Q: A phenylalanine on a strand, flanked by aliphatic side chains, marks this site on a DUF5675 domain-containing protein from an unclassified Caudoviricetes virus. An 85-residue minibinder lies across it.

The target sequence: MRLIQKRRYFEELTLSEVFTDKGEFVCRLVERPYLNNQPNVSCVPEGVYIFSPHKSPSQGDCFILEAHSLGVYTQTHPKAVRTHILWHVGNTAKDVIGCAAVGQEFTSIGGAWGVNNSRVTLDRLKKLITKQTFLIIEKH

The starting binder: MAKKTKAQRAAAAQIRQIKRQLAYAKKHKLYDELEDLKEAIERVAREALIPIYIGKPEENPFSEEDLDELEDLMAEVREELKKAQ

Here is the predicted structure of the unmutated complex.
């Protein structure tokens, strides 16, 4: 099973819907705007990633992205532009710093768009995606 | 078995080449070449996923089994690179 992330870019955030390579809906994501892959302010670039189950000291159970061809590494490295890019629990773009918050539906939270049911969705994804797989990120 | 197209044979050849390069780099502990293979697999995986995301899977020269194999090869490269750390 592979993952297809279809992005829509807005000035203040980025929204995505994720499907399997067979077209089945998986989840929705909220990310920061794309700002030239700049650390701590931008979502990561479009392209293909290795997508793996992960356990973070700060986030607990999550997923981690890796694409050395895009400068995205799992840990600090001389060639890394970005490190520790995760899909984790969160609701809005300000809950993430270049990672992605997972959810079931897009919803308005305090006047900003985000995702709901983030914990439930992450728990479901951990049961669905148990080994590394490919994720492709492209605009809708 | 159905006859493969020229594009399907080329896709299979790319995977066979990655396998040969991995076996060689693994045997000789060539960690820079293992890093290059990681990036090569990323590029081939993108080539295999583009027809799916544009909604034209029937034009894809890579099979579902080819994608499974690319994921397994990537896991093997990642495991070998851990030995350098």
């Amino acid at each position: 099973m592979r993952l297809i992330q279809k992005r829509r870019y807005f000035e203040e955030l980025t929204l995505s819907e994720v499907f399997t390579d067979k077209g089945e809906f998986v989840c929705r994501l909220v990310e920061r705007p794309y700002l030239n892959n700049q650390p701590n302010v931008s979502c990561v670039p479009e392209g293909v990633y290795i997508f793996s189950p992960h356990k973070s000291p700060s986030q607990g159970d999550c997923f981690i992205l890796e694409a050395h061809s895009l400068g995205v590494y799992t840990q600090t490295h001389p060639k890394a532009v970005r490190t520790h890019i995760l899909w984790h629990v969160g609701n809005t773009a300000k809950d993430v710093i270049g990672c992605a918050a997972v959810g079931q539906e897009f919803t308005s939270i305090g006047g900003a768009w985000g995702v709901n049911n983030s914990r439930v969705t992450l728990d479901r994804l951990k049961k669905l995606i148990t080994k590394q797989t490919f994720l492709i990120i492209e605009k809708h | 078995m159905a006859k493969k197209t020229k594009a399907q044979r080329a896709a299979a050849a790319q995977i066979r080449q990655i396998k040969r390069q991995l076996a060689y780099a693994k045997k000789h502990k060539l960690y820079d070449e293992l890093e290059d293979l990681k990036e090569a697999i990323e590029r081939v995986a993108r080539e295999a996923l583009i027809p799916i995301y544009i909604g034209k899977p029937e034009e894809n020269p890579f099979s579902e089994e080819d994608l499974d194999e690319l994921e397994d090869l990537m896991a093997e490269v990642r495991e070998e690179l851990k030995k350098a750390q």

How do they meet?

A: Every structure and binding outcome here is computed, not measured. The binder's second and third helices cover target F134 and I136, with polar contacts to target H68 and S69 on one side and R2 on the other. Mutations are always in the binder, and the parent is the best design so far.

Q: Does L49M+A75F weaken the interaction?

A: No, the predicted interaction is essentially unaffected, so the parent stays. M49 keeps leucine's contacts with target R2 and I136 and adds F134. F75 rests against target Q132, which alanine only grazes. The extra contact brings no evident gain.

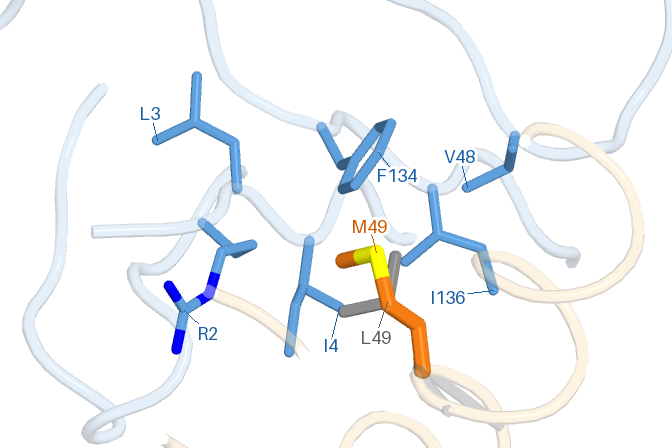
L49M near target R2, F134 and I136, with the old side chain gray, the new one orange and target residues blue. Each close-up shows one of several predicted models, with close polar atoms joined by dashes; some don't hold up in repeat predictions, and the text doesn't count them.

Q: Is E35Y+E42S+L49I likely to be harmful to binding?

A: Yes, likely very harmful, and the candidate cannot be placed reliably. In the parent, E35 hydrogen-bonds to target H68, and E42 to target S69 and the H68 and S69 backbone. Serine may be too short to substitute, though Y35 or the branched I49 could also be responsible.

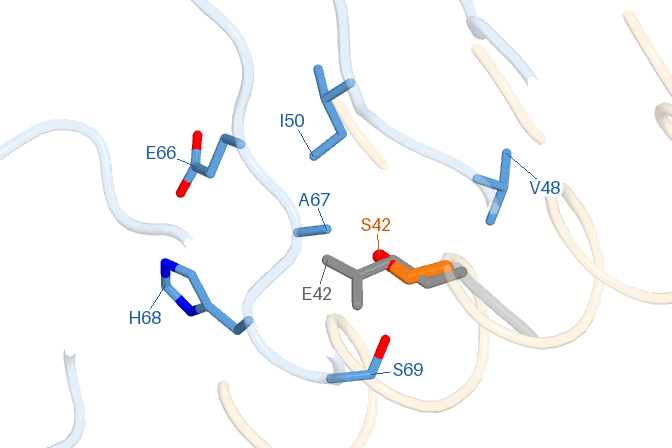
E42S laid onto the parent's pose, near target A67, H68 and S69.

Q: What is the impact of E35S+A45Y on binding strength?

A: Predicted strength falls sharply, with no dependable pose. The parent's small A45 sits against target F134, where tyrosine plausibly lacks room. Shortening E35 may also cost its hydrogen bond to target H68.

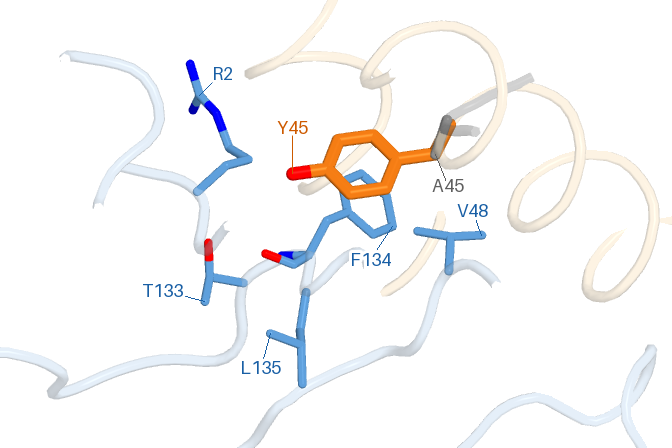
A45Y laid onto the parent's pose, near target V48 and F134.

Q: True or false: K38E+I41Q would outperform the parent.

A: False, it is predicted to do far worse, and its placement is uncertain. K38 forms a salt bridge with target E66, so glutamate would put like charges together. Q41 also brings a polar group to the edge of target F134.

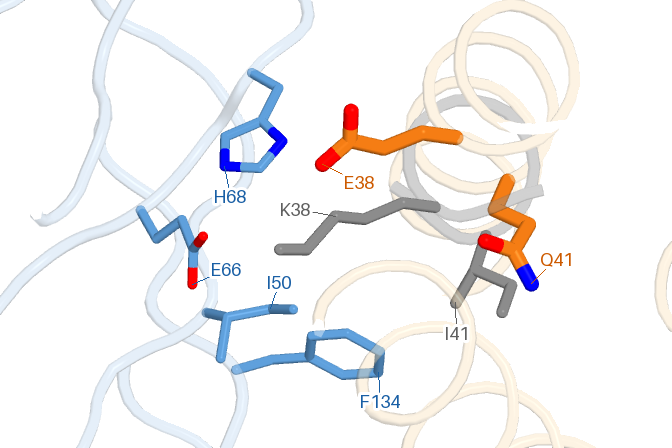
K38E+I41Q near target E66, H68 and F134.

Q: Does K38Y+E42R+A45Y hurt binding?

A: Yes, badly in the prediction, which finds no convincing arrangement. Tyrosine cannot replace K38's salt bridge to target E66, arginine cannot accept E42's hydrogen bonds from the target backbone, and Y45 may crowd target F134. Any of these could suffice.

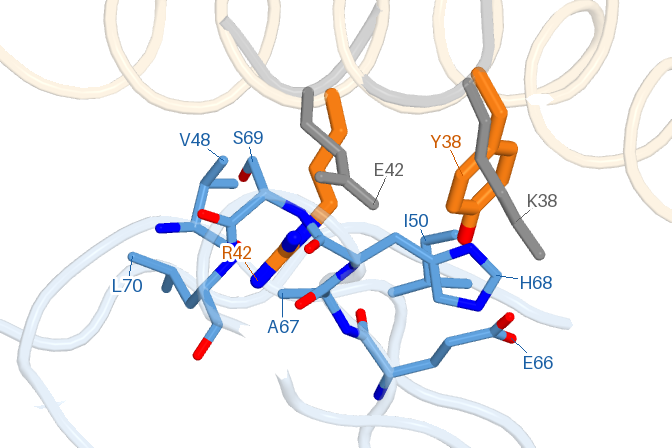
E42R+K38Y laid onto the parent's pose, near target E66, H68 and S69.

Q: Does E42H+L67K+E71D bind less well than the parent?

A: Yes, it is expected to bind far less well, and its pose is unresolved. Besides altering E42, it puts a positive charge where L67 touches target R2. It also shortens E71, which bridges to R2 and hydrogen-bonds to target T133 and the F134 backbone. Aspartate may not span those partners.

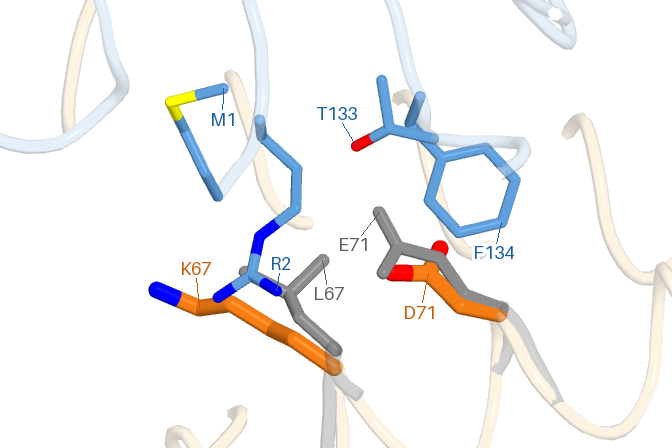
E71D+L67K laid onto the parent's pose, near target R2, T133 and F134.

Q: Does D68E+L70G weaken the interaction?

A: Yes, the modelled interaction weakens greatly, leaving no trustworthy pose. E68 retains the charge that pairs D68 with target R2. Glycine seems the likelier culprit, since it removes L70's cover over target F134 and tends to destabilize helices.

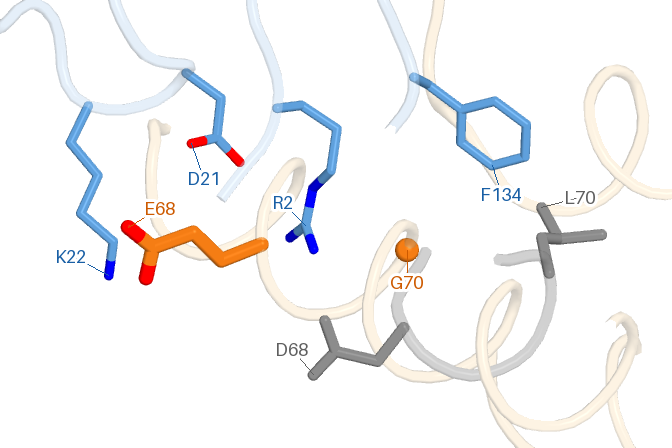
D68E+L70G laid onto the parent's pose, near target R2 and F134.

Q: Is E42Q+I52L+E64D likely to be harmful?

A: Yes, likely very harmful. L52 still touches target D21, and D64 still pairs with target K22. Q42, however, leaves target H68 and S69 for V48 and I50, while binder K38 and E39 stop leaning on H68. That suggests the carboxylate at 42 holds this side in place, though it is not changed alone.

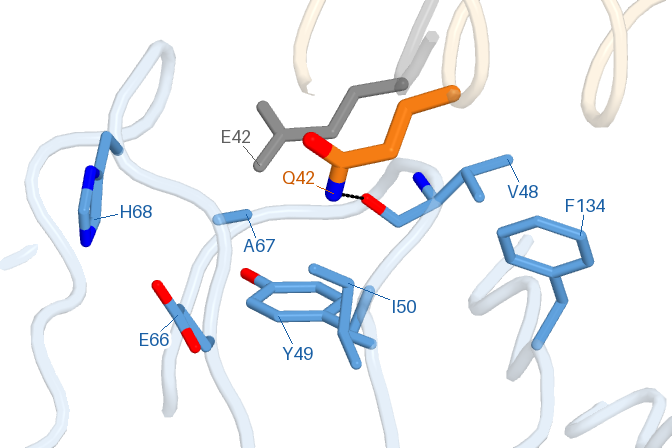
E42Q near target V48, I50, A67 and H68.

Q: What does A40E+R46Y+I50R do to binding strength?

A: Predicted strength increases, and this candidate becomes the parent. Position 46 gives up a salt bridge to target E138, but tyrosine lies across target G47, V48 and I136, a largely nonpolar patch suited to a ring. R50 only brushes I136, which isoleucine contacts more fully, and position 40 has no steady partner either way. Y46 is the plausible but unproven source of the gain.

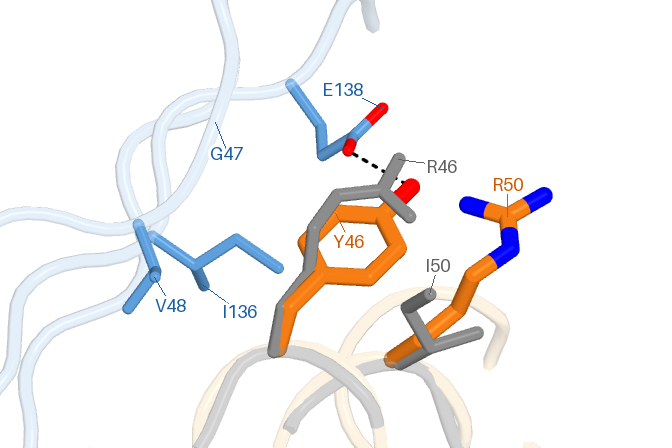
R46Y+I50R near target G47, V48, I136 and E138.

Q: True or false: L49A+E71K would outperform the parent.

A: False, it is predicted to fall far short, without a credible pose. Alanine would leave a gap where L49 meets target R2 and I136. Lysine reverses the charge of E71, probably turning attraction to R2 into repulsion.

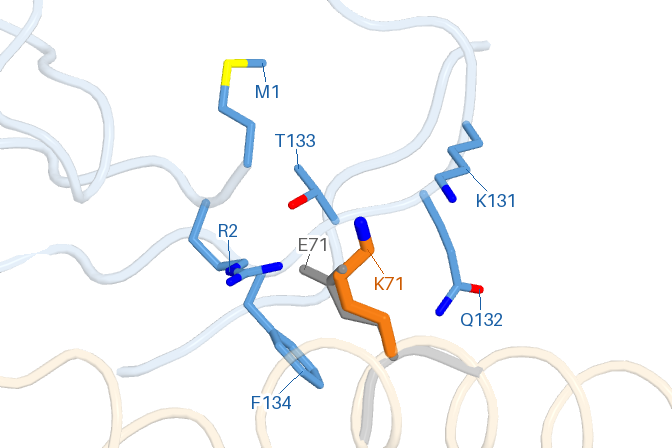
E71K laid onto the parent's pose, near target R2, T133 and F134.

Q: Does E64A+E71G hurt binding?

A: Yes, predicted binding suffers heavily. A64 loses the salt bridges to target R2 and K22. G71 keeps only a backbone hydrogen bond to target Q132, giving up R2, T133 and F134. Across the site, binder E35 and E39 lose contact with target H68, suggesting that the whole interface loosens.

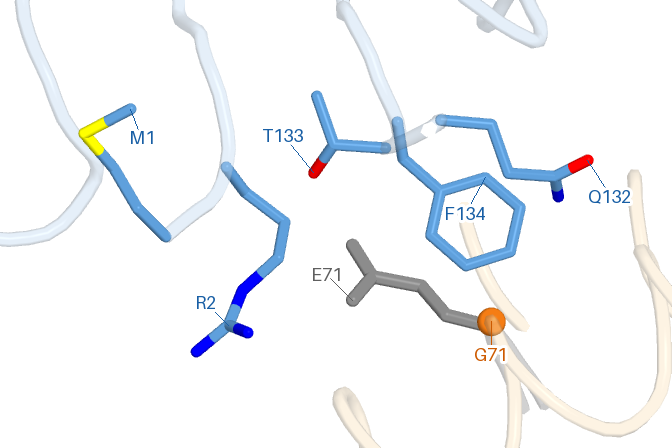
E71G near target R2, Q132, T133 and F134.

Q: Does K38R+E42D bind less well than the parent?

A: Yes, far less well by prediction, with no settled placement. Both mutations preserve charge, so geometry may be the trouble. Arginine is bulkier than the lysine beside target E66 and H68, and aspartate has less reach toward the target's H68 and S69 backbone.

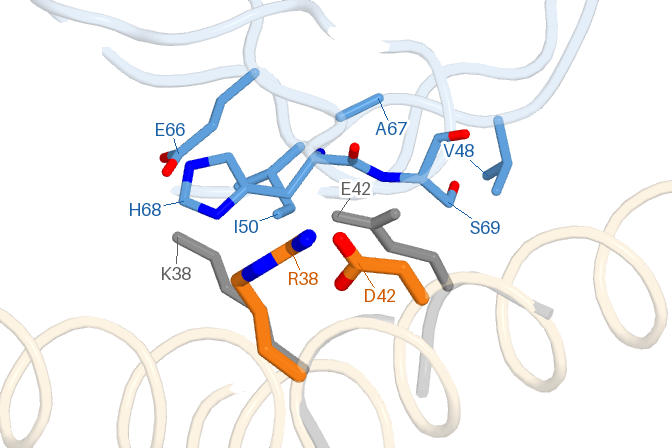
E42D+K38R laid onto the parent's pose, near target E66, H68 and S69.

Q: Does Y53A+R78M weaken the interaction?

A: No, the predicted interaction tightens, making this the new parent. Y53 lies against target I4, K6 and E138. A53 instead touches target I136 and E138 and hydrogen-bonds through its backbone to K6, while binder I54 gains E138. M78 keeps target I50 but drops arginine's bonds to target S52, E66 and Q132. Alanine may let the helix end settle closer, although the contacts do not fully explain the gain.

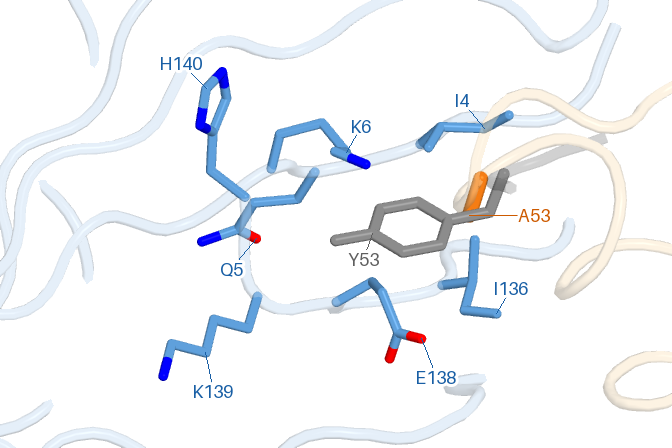
Y53A near target I4, K6, I136 and E138.

Q: Is R50E+E71L+M74R likely to be harmful?

A: No, likely neutral, and the parent is kept. E50 faces the like charge of target E138, with which R50 forms a salt bridge in this parent. L71 trades polar bonds for nonpolar contact with target I50, Q132, T133 and F134. R74 leaves F134 and pairs with target E66, which binder K38 releases. Gains and losses may cancel, but position 71 apparently need not be acidic in this setting.

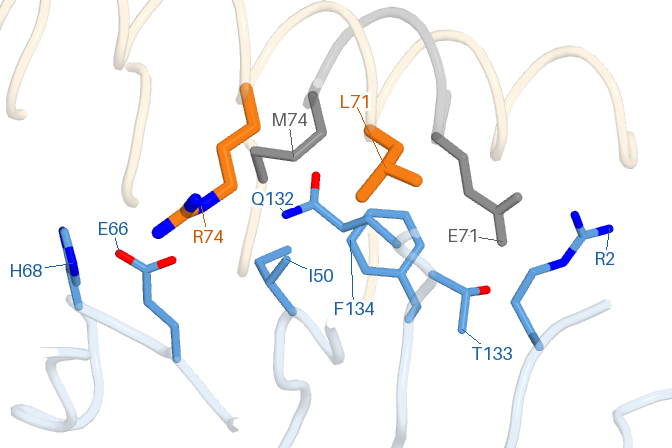
E71L+M74R near target I50, E66, T133 and F134.

Q: How does E39K+A53E affect binding strength?

A: Computed strength drops steeply. E39 only skims target S69, and K39 finds no lasting partner. E53 loses the backbone hydrogen bond to target K6 and puts a negative charge beside target E138, which binder I54 no longer touches. Repulsion there is a reasonable explanation.

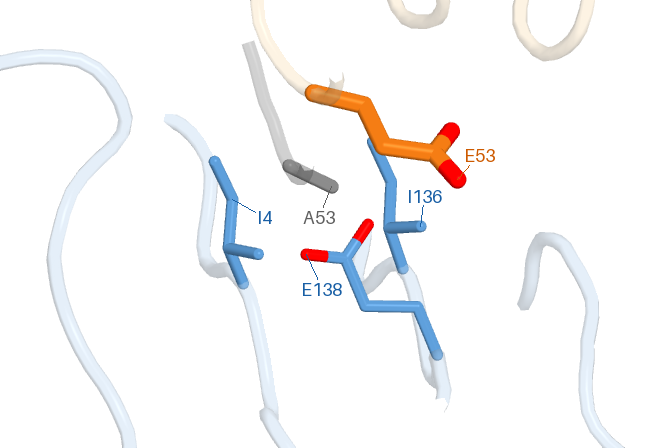
A53E near target I4, I136 and E138.

Q: True or false: E42D+L67I would outperform the parent.

A: False, it is predicted to underperform. D42 still hydrogen-bonds to target S69, and I67 still touches target R2, so the mutated positions explain little. Elsewhere, binder I41 loses target F134 and binder E64 loses its salt bridge to R2, hinting at a shifted fit.

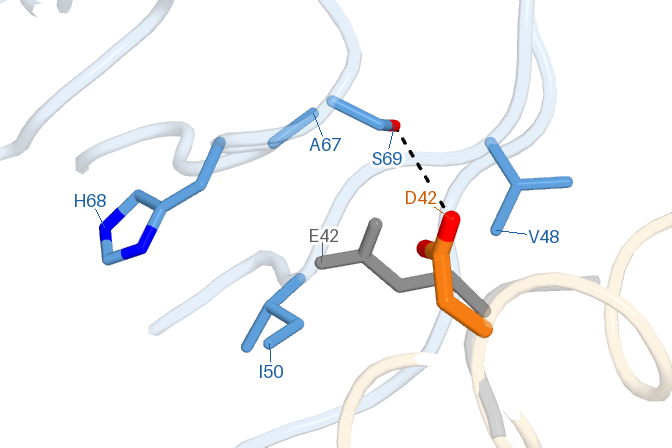
E42D near target A67, H68 and S69.

Q: Does A45I+I52N hurt binding?

A: Yes, it is predicted to hurt severely. I45 still meets target F134, but binder I41 loses that ring and binder A53 leaves target I136 and E138. As with tyrosine, extra bulk at 45 may pry the helix away. N52 also swaps nonpolar contact with target I4 and D21 for a hydrogen bond to the D21 backbone, perhaps a poor trade.

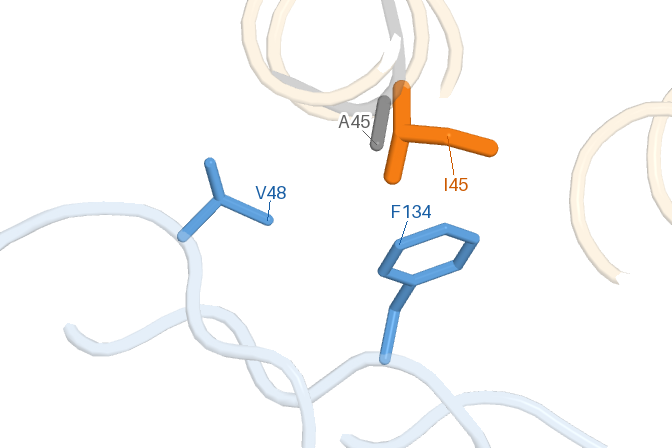
A45I near target V48 and F134.

Q: Does R50Y+L67K+D68Q bind less well than the parent?

A: Yes, it is modelled as much weaker. Y50 gives up the salt bridge to target E138 and spreads over target E46, G47 and V48, while binder Y46 loses target I136. Q68 forfeits the salt bridge to target R2, and K67 sets a positive charge against that arginine, which probably compounds the loss.

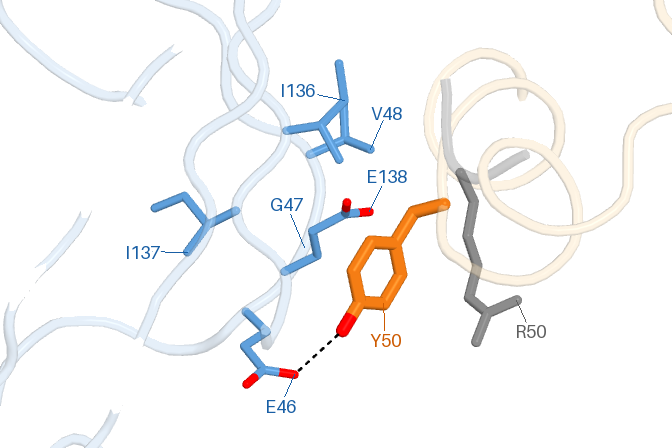
R50Y near target E46, G47, V48 and E138.

Q: Does K38S+E64D weaken the interaction?

A: No, the predicted interaction tightens, and the candidate replaces the parent. S38 gives up the salt bridge to target E66 and scarcely reaches target H68, but binder E35 now rests against H68 and bonds to target Y73 and K79. D64 pairs with target K22 as well as R2. Either change could account for the gain. E64D also appears in the much weaker E42Q candidate, which adds to the suspicion that Q42 causes that loss.

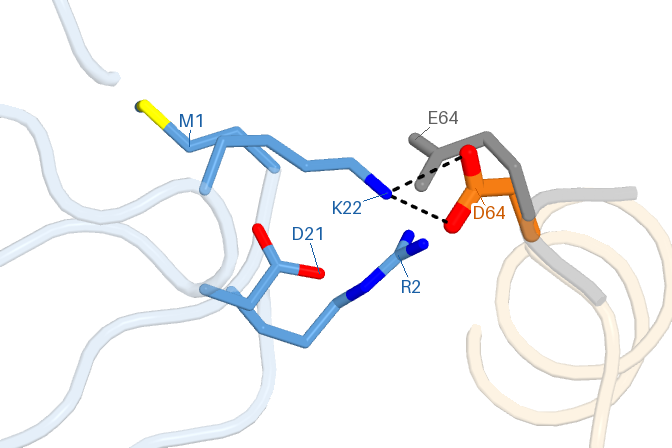
E64D near target R2, D21 and K22.

Q: Which design is best overall?

A: This last one, which carries K38S+A40E+R46Y+I50R+Y53A+E64D+R78M. It is predicted to bind far better than the start, with a confidently modelled interface.

Its sequence: MAKKTKAQRAAAAQIRQIKRQLAYAKKHKLYDELEDLSEEIERVAYEALRPIAIGKPEENPFSDEDLDELEDLMAEVMEELKKAQ

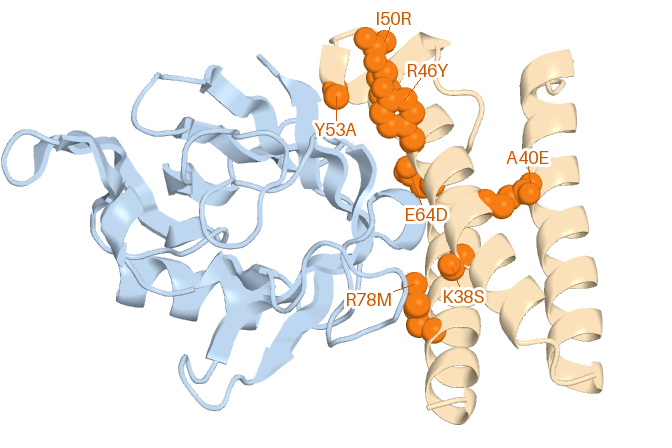
The final complex, with the target pale blue, the binder pale orange and side chains that differ from the start as orange spheres.

Q: What does this target want from a binder?

A: The predictions favor a close-fitting nonpolar center. Target F134 and I136 are covered by a small A45 and the larger I41, L49, L70 and M74. Toward target V48 and E138, the favored design has an aromatic at 46, arginine at 50 and alanine at 53.

Acidic side chains serve both flanks. E42 bonds to target S69 and the neighboring backbone, and every candidate replacing it fares worse, though always alongside other mutations. E35 and E39 face target H68 and K79. D64, D68 and E71 surround target R2, although leucine at 71 is tolerated in one combination. Salt bridges from positions 38 and 78 to target E66 appear dispensable.

The predictions discourage bulk at 45, glycine at 70 or 71, lysine beside target R2, and glutamate at 38 or 53, where the target is already acidic.